User: My target is the sulfur relay protein DsrH from Thalassotalea: MSTLHLIRGSALNNNFDHYQSLVSVDDDVILMDDGCYNVNILWLATLSTNRIFVVTEHMQARGLTVPEGVMEITAKQLPKQLFKHTNNITWT
My starting nanobody, numbered sequentially along the chain, is: QVQLQESGGGLVQAGSSLRLACAATGSIADMNILGWYRQAPGKQRGMVAIILKKGTIYYADSVKGRFTISRDNAKNTVYLQMNSLKPEDTATYYCHARRWTTTDDTVDAYDYWGQGTQVTVSS

Folding the sequences together gives this model.
Amino acid sequence: MSTLHLIRGSALNNNFDHYQSLVSVDDDVILMDDGCYNVNILWLATLSTNRIFVVTEHMQARGLTVPEGVMEITAKQLPKQLFKHTNNITWT
Amino acid sequence: QVQLQESGGGLVQAGSSLRLACAATGSIADMNILGWYRQAPGKQRGMVAIILKKGTIYYADSVKGRFTISRDNAKNTVYLQMNSLKPEDTATYYCHARRWTTTDDTVDAYDYWGQGTQVTVSS
Repeated sequence: MSTLHLIRGSALNNNFDHYQSLVSVDDDVILMDDGCYNVNILWLATLSTNRIFVVTEHMQARGLTVPEGVMEITAKQLPKQLFKHTNNITWT
Repeated sequence: QVQLQESGGGLVQAGSSLRLACAATGSIADMNILGWYRQAPGKQRGMVAIILKKGTIYYADSVKGRFTISRDNAKNTVYLQMNSLKPEDTATYYCHARRWTTTDDTVDAYDYWGQGTQVTVSS
């Protein structure tokens, strides 16, 4: 029923405006790779969903702190999180 | 299992105030996220205000300065004070709670929604 949004790049370096309109309240968002730099809670608060995940190892590799309200998933947990959805959109 | 029940909606004139309440059948103190969402005709359901377990609060830009979210853990209730209401605030308002748990191979999020309460603001 829901879409998984994989955000692999920073909004500072990419125009993601057209993707934001595709997010519904039931969707999951995973920040991974350089997408972890989007963890700034202000822009996340404008999404229709608060189901935001970050990949722990990718956050640690970048020296980023996970804000409250964002769910952490490890690399070990990532495959099962991906398979929870039949429709995925990667933001590039 | 947590059940959420909204109250306080109604038909009001622009400039009026309303206070929404959301009563929970279980403890809200352990919820990671509590919030209010709304869905206007022809629009997707969207965030209005959320309050996190440690007290951090976020508002949609369209309601900043006019709406205030609060919680009373002893009463298991979340509130939305809505001041200076505009016709654009007309929507069904939904109470929301989320808790998640972590296992070895996944993170499971549990979302709870109320049935919604109608707020109609006439010009």
How does it sit?

Advisor: Every structure and binding outcome here is computed, not measured. CDR3 spans the target's strands and a helix: binder Val107 rests on target Phe53, Met71 and Ile73, while binder Asp105, Asp108 and Asp111 pair with target Lys80, Lys84 and Arg51. CDR2 holds the target loop at Glu68, and the framework meets target Val25 and Asn50. Each design is compared with the incumbent, the best so far.

User: Does Arg98→Tyr/Thr103→Gly do anything to binding?

Advisor: Yes, it is predicted to weaken it. In CDR3, Tyr98 removes a positive charge near target Arg51 and reaches target Met71, but gives up arginine's hydrogen bonds to target Asn50, which may matter. Gly103 keeps the backbone bond to target Gln77.

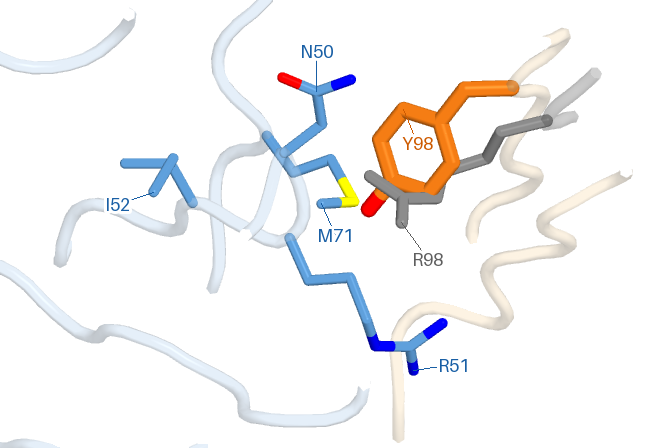
Arg98→Tyr beside target Asn50, Arg51 and Met71, with the old side chain gray, the new orange and the target blue. Dashes in these pictures mark polar contacts in a single prediction; the text counts only contacts that most of the models share.

User: Is Lys53→Gly/Gly55→Lys a help, a hindrance or neither?

Advisor: A predicted hindrance. CDR2 loses its backbone hydrogen bond from position 53 to target Glu68, and Lys55 only grazes that glutamate. Flexible glycine may loosen the loop.

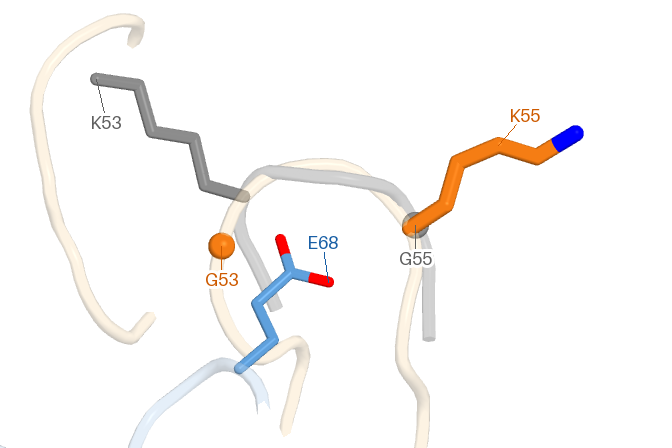
Lys53→Gly/Gly55→Lys with target Glu68.

User: Does Ile33→Leu/Asp105→Glu push affinity up or down?

Advisor: Up, in the prediction, making this the incumbent. Longer Glu105 retains the salt bridge to target Lys80, while Leu33 in CDR1 loses faint contacts with target Asn50 and Gly69. The contacts don't explain the gain.

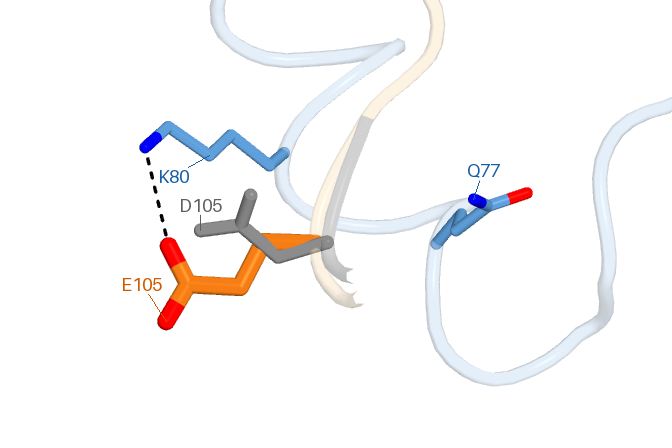
Asp105→Glu with target Gln77 and Lys80.

User: Does Glu105→Asn/Val107→Ser affect binding?

Advisor: Yes, predicted binding falls sharply, with no reliable pose. Asparagine cannot form a salt bridge with target Lys80, and small, polar serine probably suits target Phe53 and Ile73 poorly. Either could be responsible.

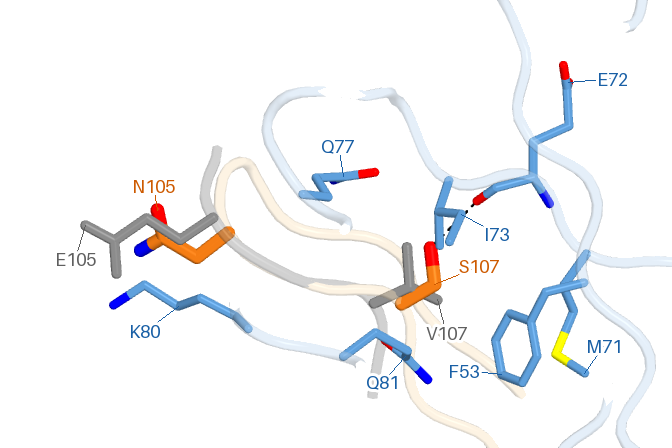
Glu105→Asn/Val107→Ser near target Phe53, Ile73 and Lys80.

User: What is your verdict on Lys54→Arg/Tyr58→Ala/Thr106→Arg/Val107→Asn?

Advisor: A large predicted hindrance, leaving the pose uncertain. The old residues touch target Glu68, Trp43, the Lys80 helix and the Phe53 patch, respectively. Arginine among target lysines and polar asparagine on a hydrophobic surface are plausible culprits.

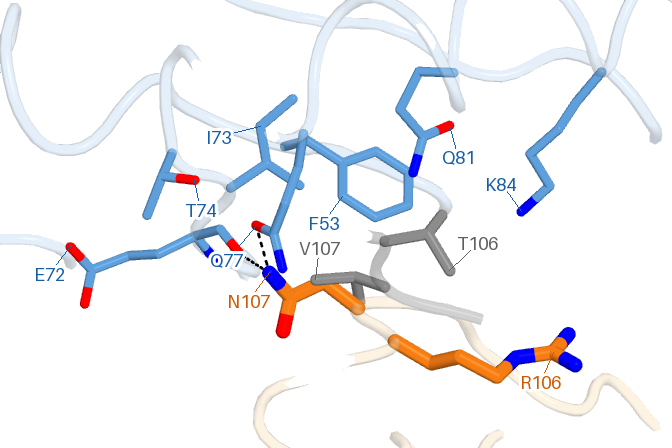
Thr106→Arg/Val107→Asn near target Phe53, Ile73 and Lys84.

User: Which way does Tyr58→Gly/Asp111→Leu move affinity?

Advisor: Far down, as modelled, with no dependable placement. Glycine removes the CDR2 ring lying against target Trp43, and leucine cannot replace aspartate's salt bridge to target Arg51.

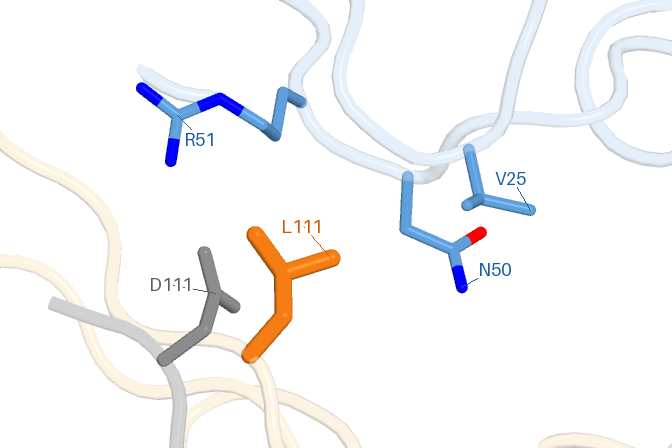
Asp111→Leu with target Val25, Asn50 and Arg51.

User: Does Lys54→Glu/Asp111→Tyr change binding?

Advisor: Yes, it is predicted to weaken it greatly, and no convincing pose emerges. Glu54 would put a negative charge where lysine leans on target Glu68, while Tyr111 removes the charge partner of target Arg51.

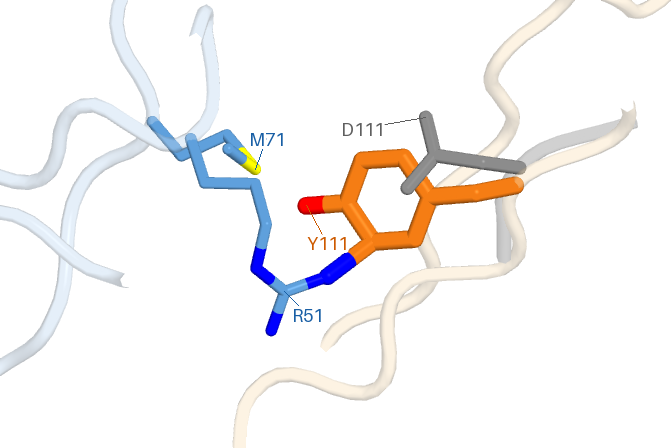
Asp111→Tyr with target Arg51 and Met71.

User: Would Asp104→Asn/Val107→Phe help or hinder?

Advisor: Hinder, by prediction. Position 104 stays peripheral. Phe107 reaches target Met71 but loses the backbone bond to target Gln81, and binder Glu105 lets go of target Lys80. The bulky ring may displace the loop.

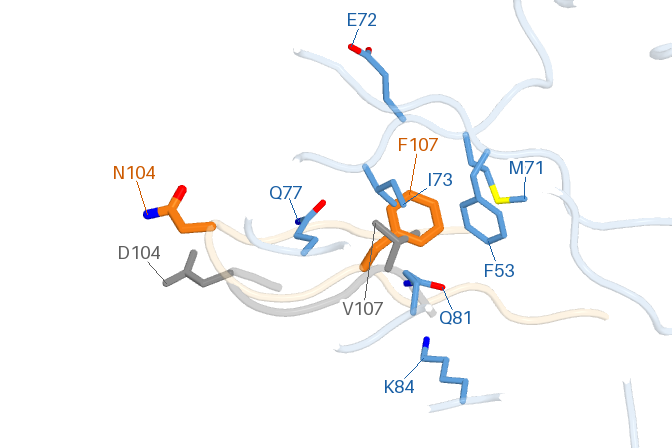
Asp104→Asn/Val107→Phe near target Phe53, Met71, Ile73 and Gln81.

User: Is affinity higher or lower with Thr102→Asn/Ala109→Pro?

Advisor: Higher, as computed, so this becomes the incumbent. Asn102 turns a glancing contact with target Gln77 into a hydrogen bond. Pro109 adds target Phe53 to alanine's contacts with target Arg51 and Met71, and may stiffen CDR3. The gain comes despite binder Thr106 losing hydrogen bonds to the helix.

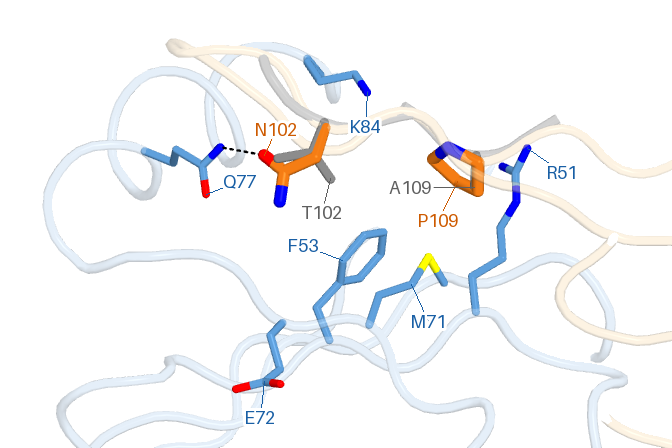
Thr102→Asn/Ala109→Pro near target Arg51, Phe53, Met71 and Gln77.

User: Does Leu52→Tyr/Asp104→Ser make any difference?

Advisor: Yes, predicted binding weakens. Tyr52 covers target Gly69 as well as Glu68, and Ser104 remains marginal. Binder Ile50 leaves target Trp43 and binder Met47 leaves target Leu47, so the larger ring may shift that flank.

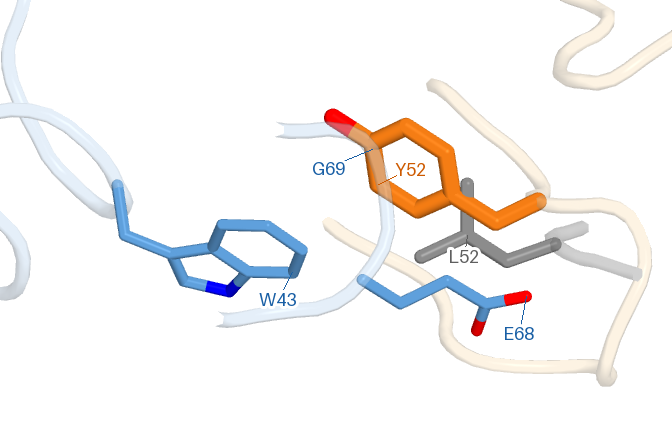
Leu52→Tyr with target Trp43, Glu68 and Gly69.

User: How do you judge Lys54→Arg/Asp104→Glu/Glu105→Asp/Pro109→Ala?

Advisor: A hindrance in the model. Arg54 and Asp105 preserve the old contacts, and Glu104 gains a salt bridge to target Lys76. Ala109 gains a backbone bond to target Arg51 but loses target Phe53, possibly the greater cost.

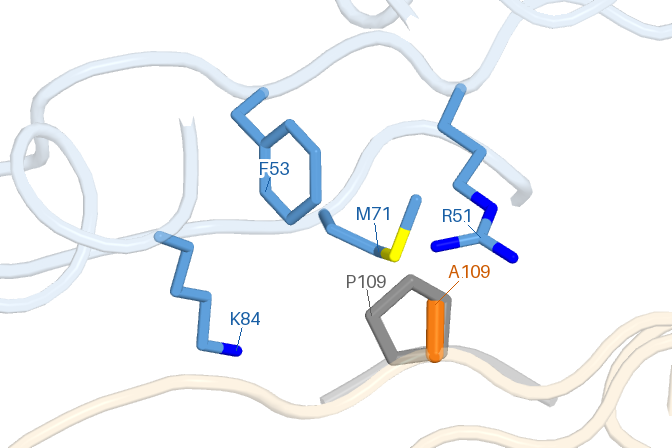
Pro109→Ala with target Arg51, Phe53 and Met71.

User: Does Tyr58→Phe/Asp104→Glu raise or lower affinity?

Advisor: It lowers predicted affinity greatly. Phe58 loses tyrosine's contact with target Leu44, Glu104 only brushes target Lys76 here, and binder contacts with target Trp43 and Leu47 disappear. The size of the drop isn't clearly explained.

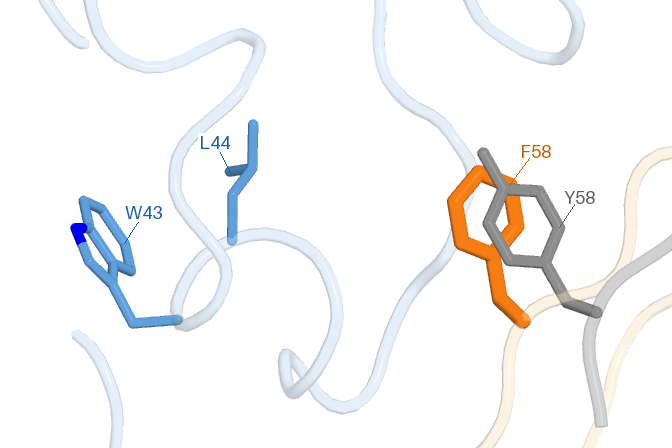
Tyr58→Phe with target Trp43 and Leu44.

User: Does Thr56→Gly/Val107→Ile alter binding?

Advisor: Yes, it is expected to weaken it severely. Gly56 lacks the hydroxyl and loses threonine's hydrogen bond to target Glu68. Ile107 keeps valine's contacts and adds target Glu72, so the CDR2 loss may matter more, though neither mutation is isolated.

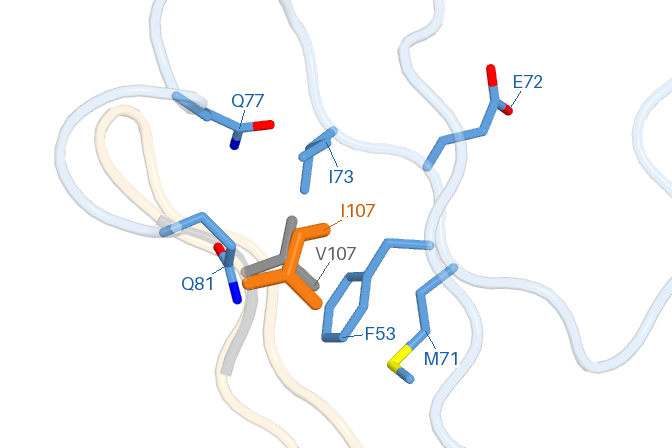
Val107→Ile against target Phe53, Met71, Glu72 and Ile73.

User: Help or hindrance: Lys53→Leu/Thr106→Ala?

Advisor: A computed hindrance. Leu53 keeps the backbone bond to target Glu68. Ala106 seems too small to lie against target Lys80, Gln81 and Lys84 as threonine does.

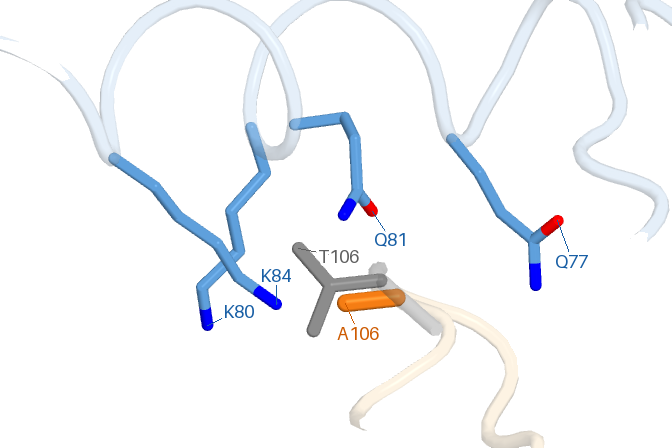
Thr106→Ala with target Gln77, Lys80, Gln81 and Lys84.

User: Where does Lys54→Gly/Trp100→Tyr take affinity?

Advisor: Steeply down, in the prediction. Gly54 still bonds to target Glu68 through its backbone but has no side chain to rest there. Tyr100, smaller than tryptophan, keeps target Met71 and loses target Gly69. Both reduce coverage of the same target loop.

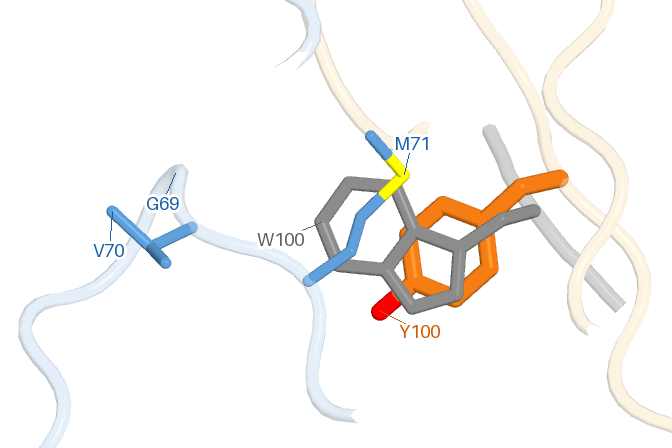
Trp100→Tyr with target Gly69, Val70 and Met71.

User: Does Tyr58→His/Arg98→Met/Thr101→Val/Asp104→Tyr do anything to binding?

Advisor: Yes, it is predicted to strengthen it, giving a new incumbent. Tyr104 hydrogen-bonds to target Lys76, where aspartate had no firm contact. Met98 trades backbone-directed hydrogen bonds to target Ser48 and Asn50 for packing on Asn50. It also removes a positive charge near target Arg51, but so does the unsuccessful Tyr98 design. His58 leaves target Leu44 and Val101 makes no lasting contact. No single mutation can take the credit.

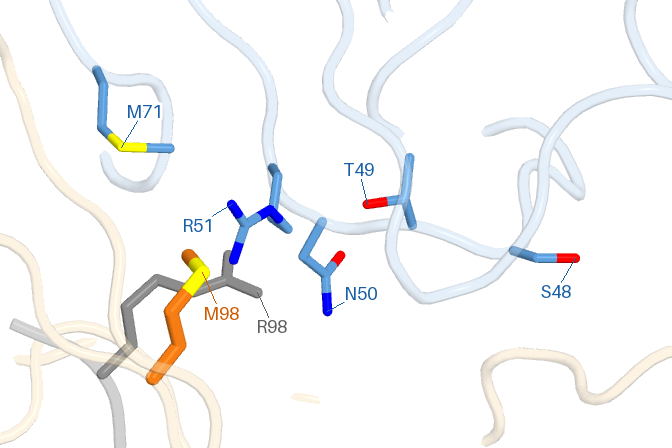
Arg98→Met near target Ser48, Asn50 and Arg51.

User: What is the verdict on Leu52→Ile/Asp111→Glu?

Advisor: A predicted hindrance. Both keep their contacts, including the salt bridge to target Arg51, yet binder Lys53 and Lys54 lose their backbone bonds to target Glu68. Isoleucine's branching near the backbone may reshape CDR2.

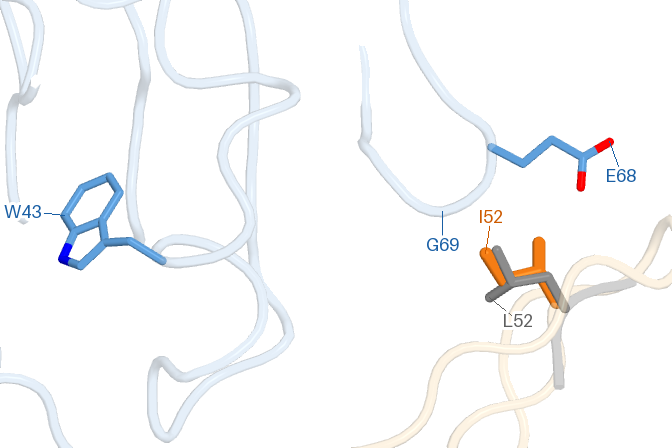
Leu52→Ile with target Trp43, Glu68 and Gly69.

User: Does His96→Leu/Thr106→Arg/Val107→Ile/Asp111→Ser send affinity up or down?

Advisor: Down, as modelled. Arg106 brings positive charge close to target Lys84, Ser111 offers target Arg51 only a hydrogen bond, and binder Glu105 loses its salt bridge to target Lys80. Ile107 matches valine's contacts and Leu96 loses only a faint one, so poorer charge pairing seems the likely cause.

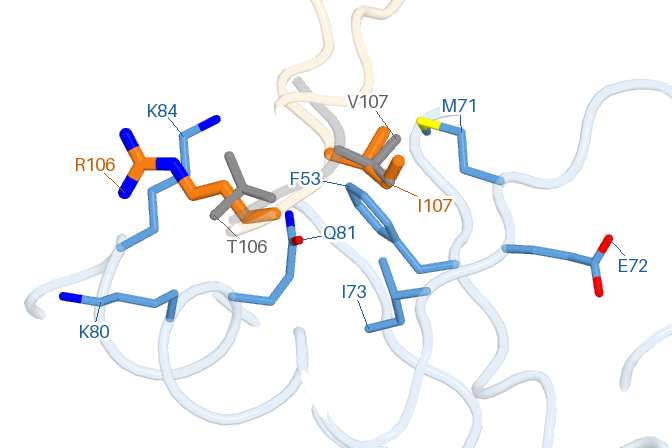
Thr106→Arg/Val107→Ile near target Phe53, Ile73, Lys80 and Lys84.

User: Does Tyr104→Gln/Pro109→Lys have any effect?

Advisor: Yes, predicted binding is much weaker. Gln104 loses the hydrogen bond to target Lys76. Lys109 finds a salt bridge with target Asp28, but places its charge near target Arg51 and gives up proline's rigidity.

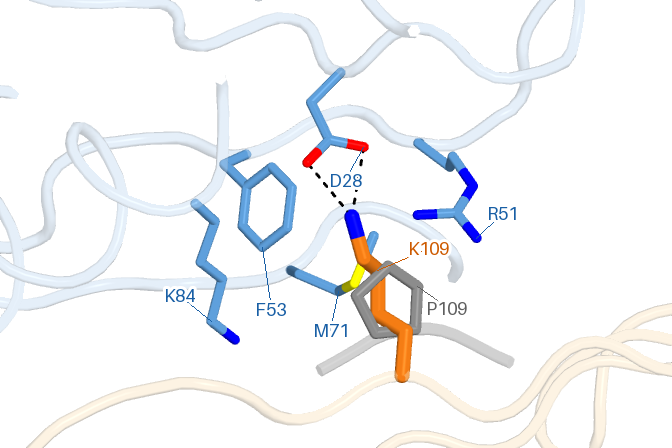
Pro109→Lys with target Asp28, Arg51, Phe53 and Met71.

User: Which design is best overall?

Advisor: The one carrying Ile33→Leu/Tyr58→His/Arg98→Met/Thr101→Val/Thr102→Asn/Asp104→Tyr/Asp105→Glu/Ala109→Pro. It has a confidently modelled interface and is predicted to bind far better than the start.
Its sequence is: QVQLQESGGGLVQAGSSLRLACAATGSIADMNLLGWYRQAPGKQRGMVAIILKKGTIHYADSVKGRFTISRDNAKNTVYLQMNSLKPEDTATYYCHAMRWVNTYETVDPYDYWGQGTQVTVSS

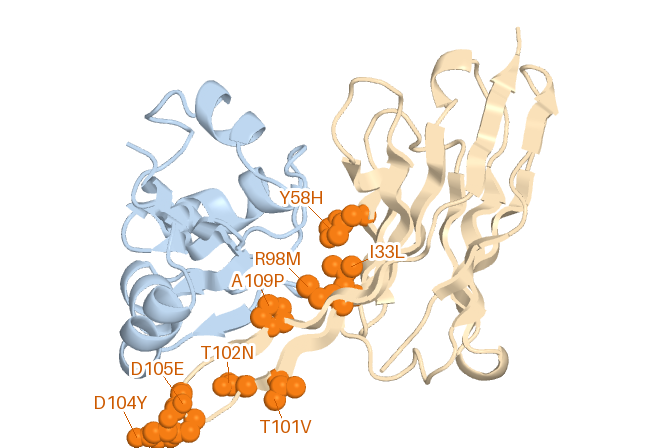
The whole final complex, with the target pale blue, the binder pale orange and side chains differing from the start as orange spheres.

User: What does this target want from a binder?

Advisor: The predictions favor compact hydrophobic residues, binder Val107 and Pro109, on the target's Phe53 and Met71 patch, with broad Trp100 spanning target Gly69 and Met71. Around them, they favor acids at binder 105, 108 and 111, facing target Lys80, Lys84 and Arg51. Binder Asn102 and Tyr104 supply hydrogen bonds to the target helix, Thr106 lies along it, and Met98 covers target Asn50. In CDR2, they favor Leu52, Lys54 and Thr56 around target Glu68, with the backbone bonds intact.

They disfavor polar or bulky residues at binder 107, positive charges at 106 or 109, losing the acid at 111, and glycines in place of CDR2's contacting residues. Because the mutations always come in groups, these preferences are inferences.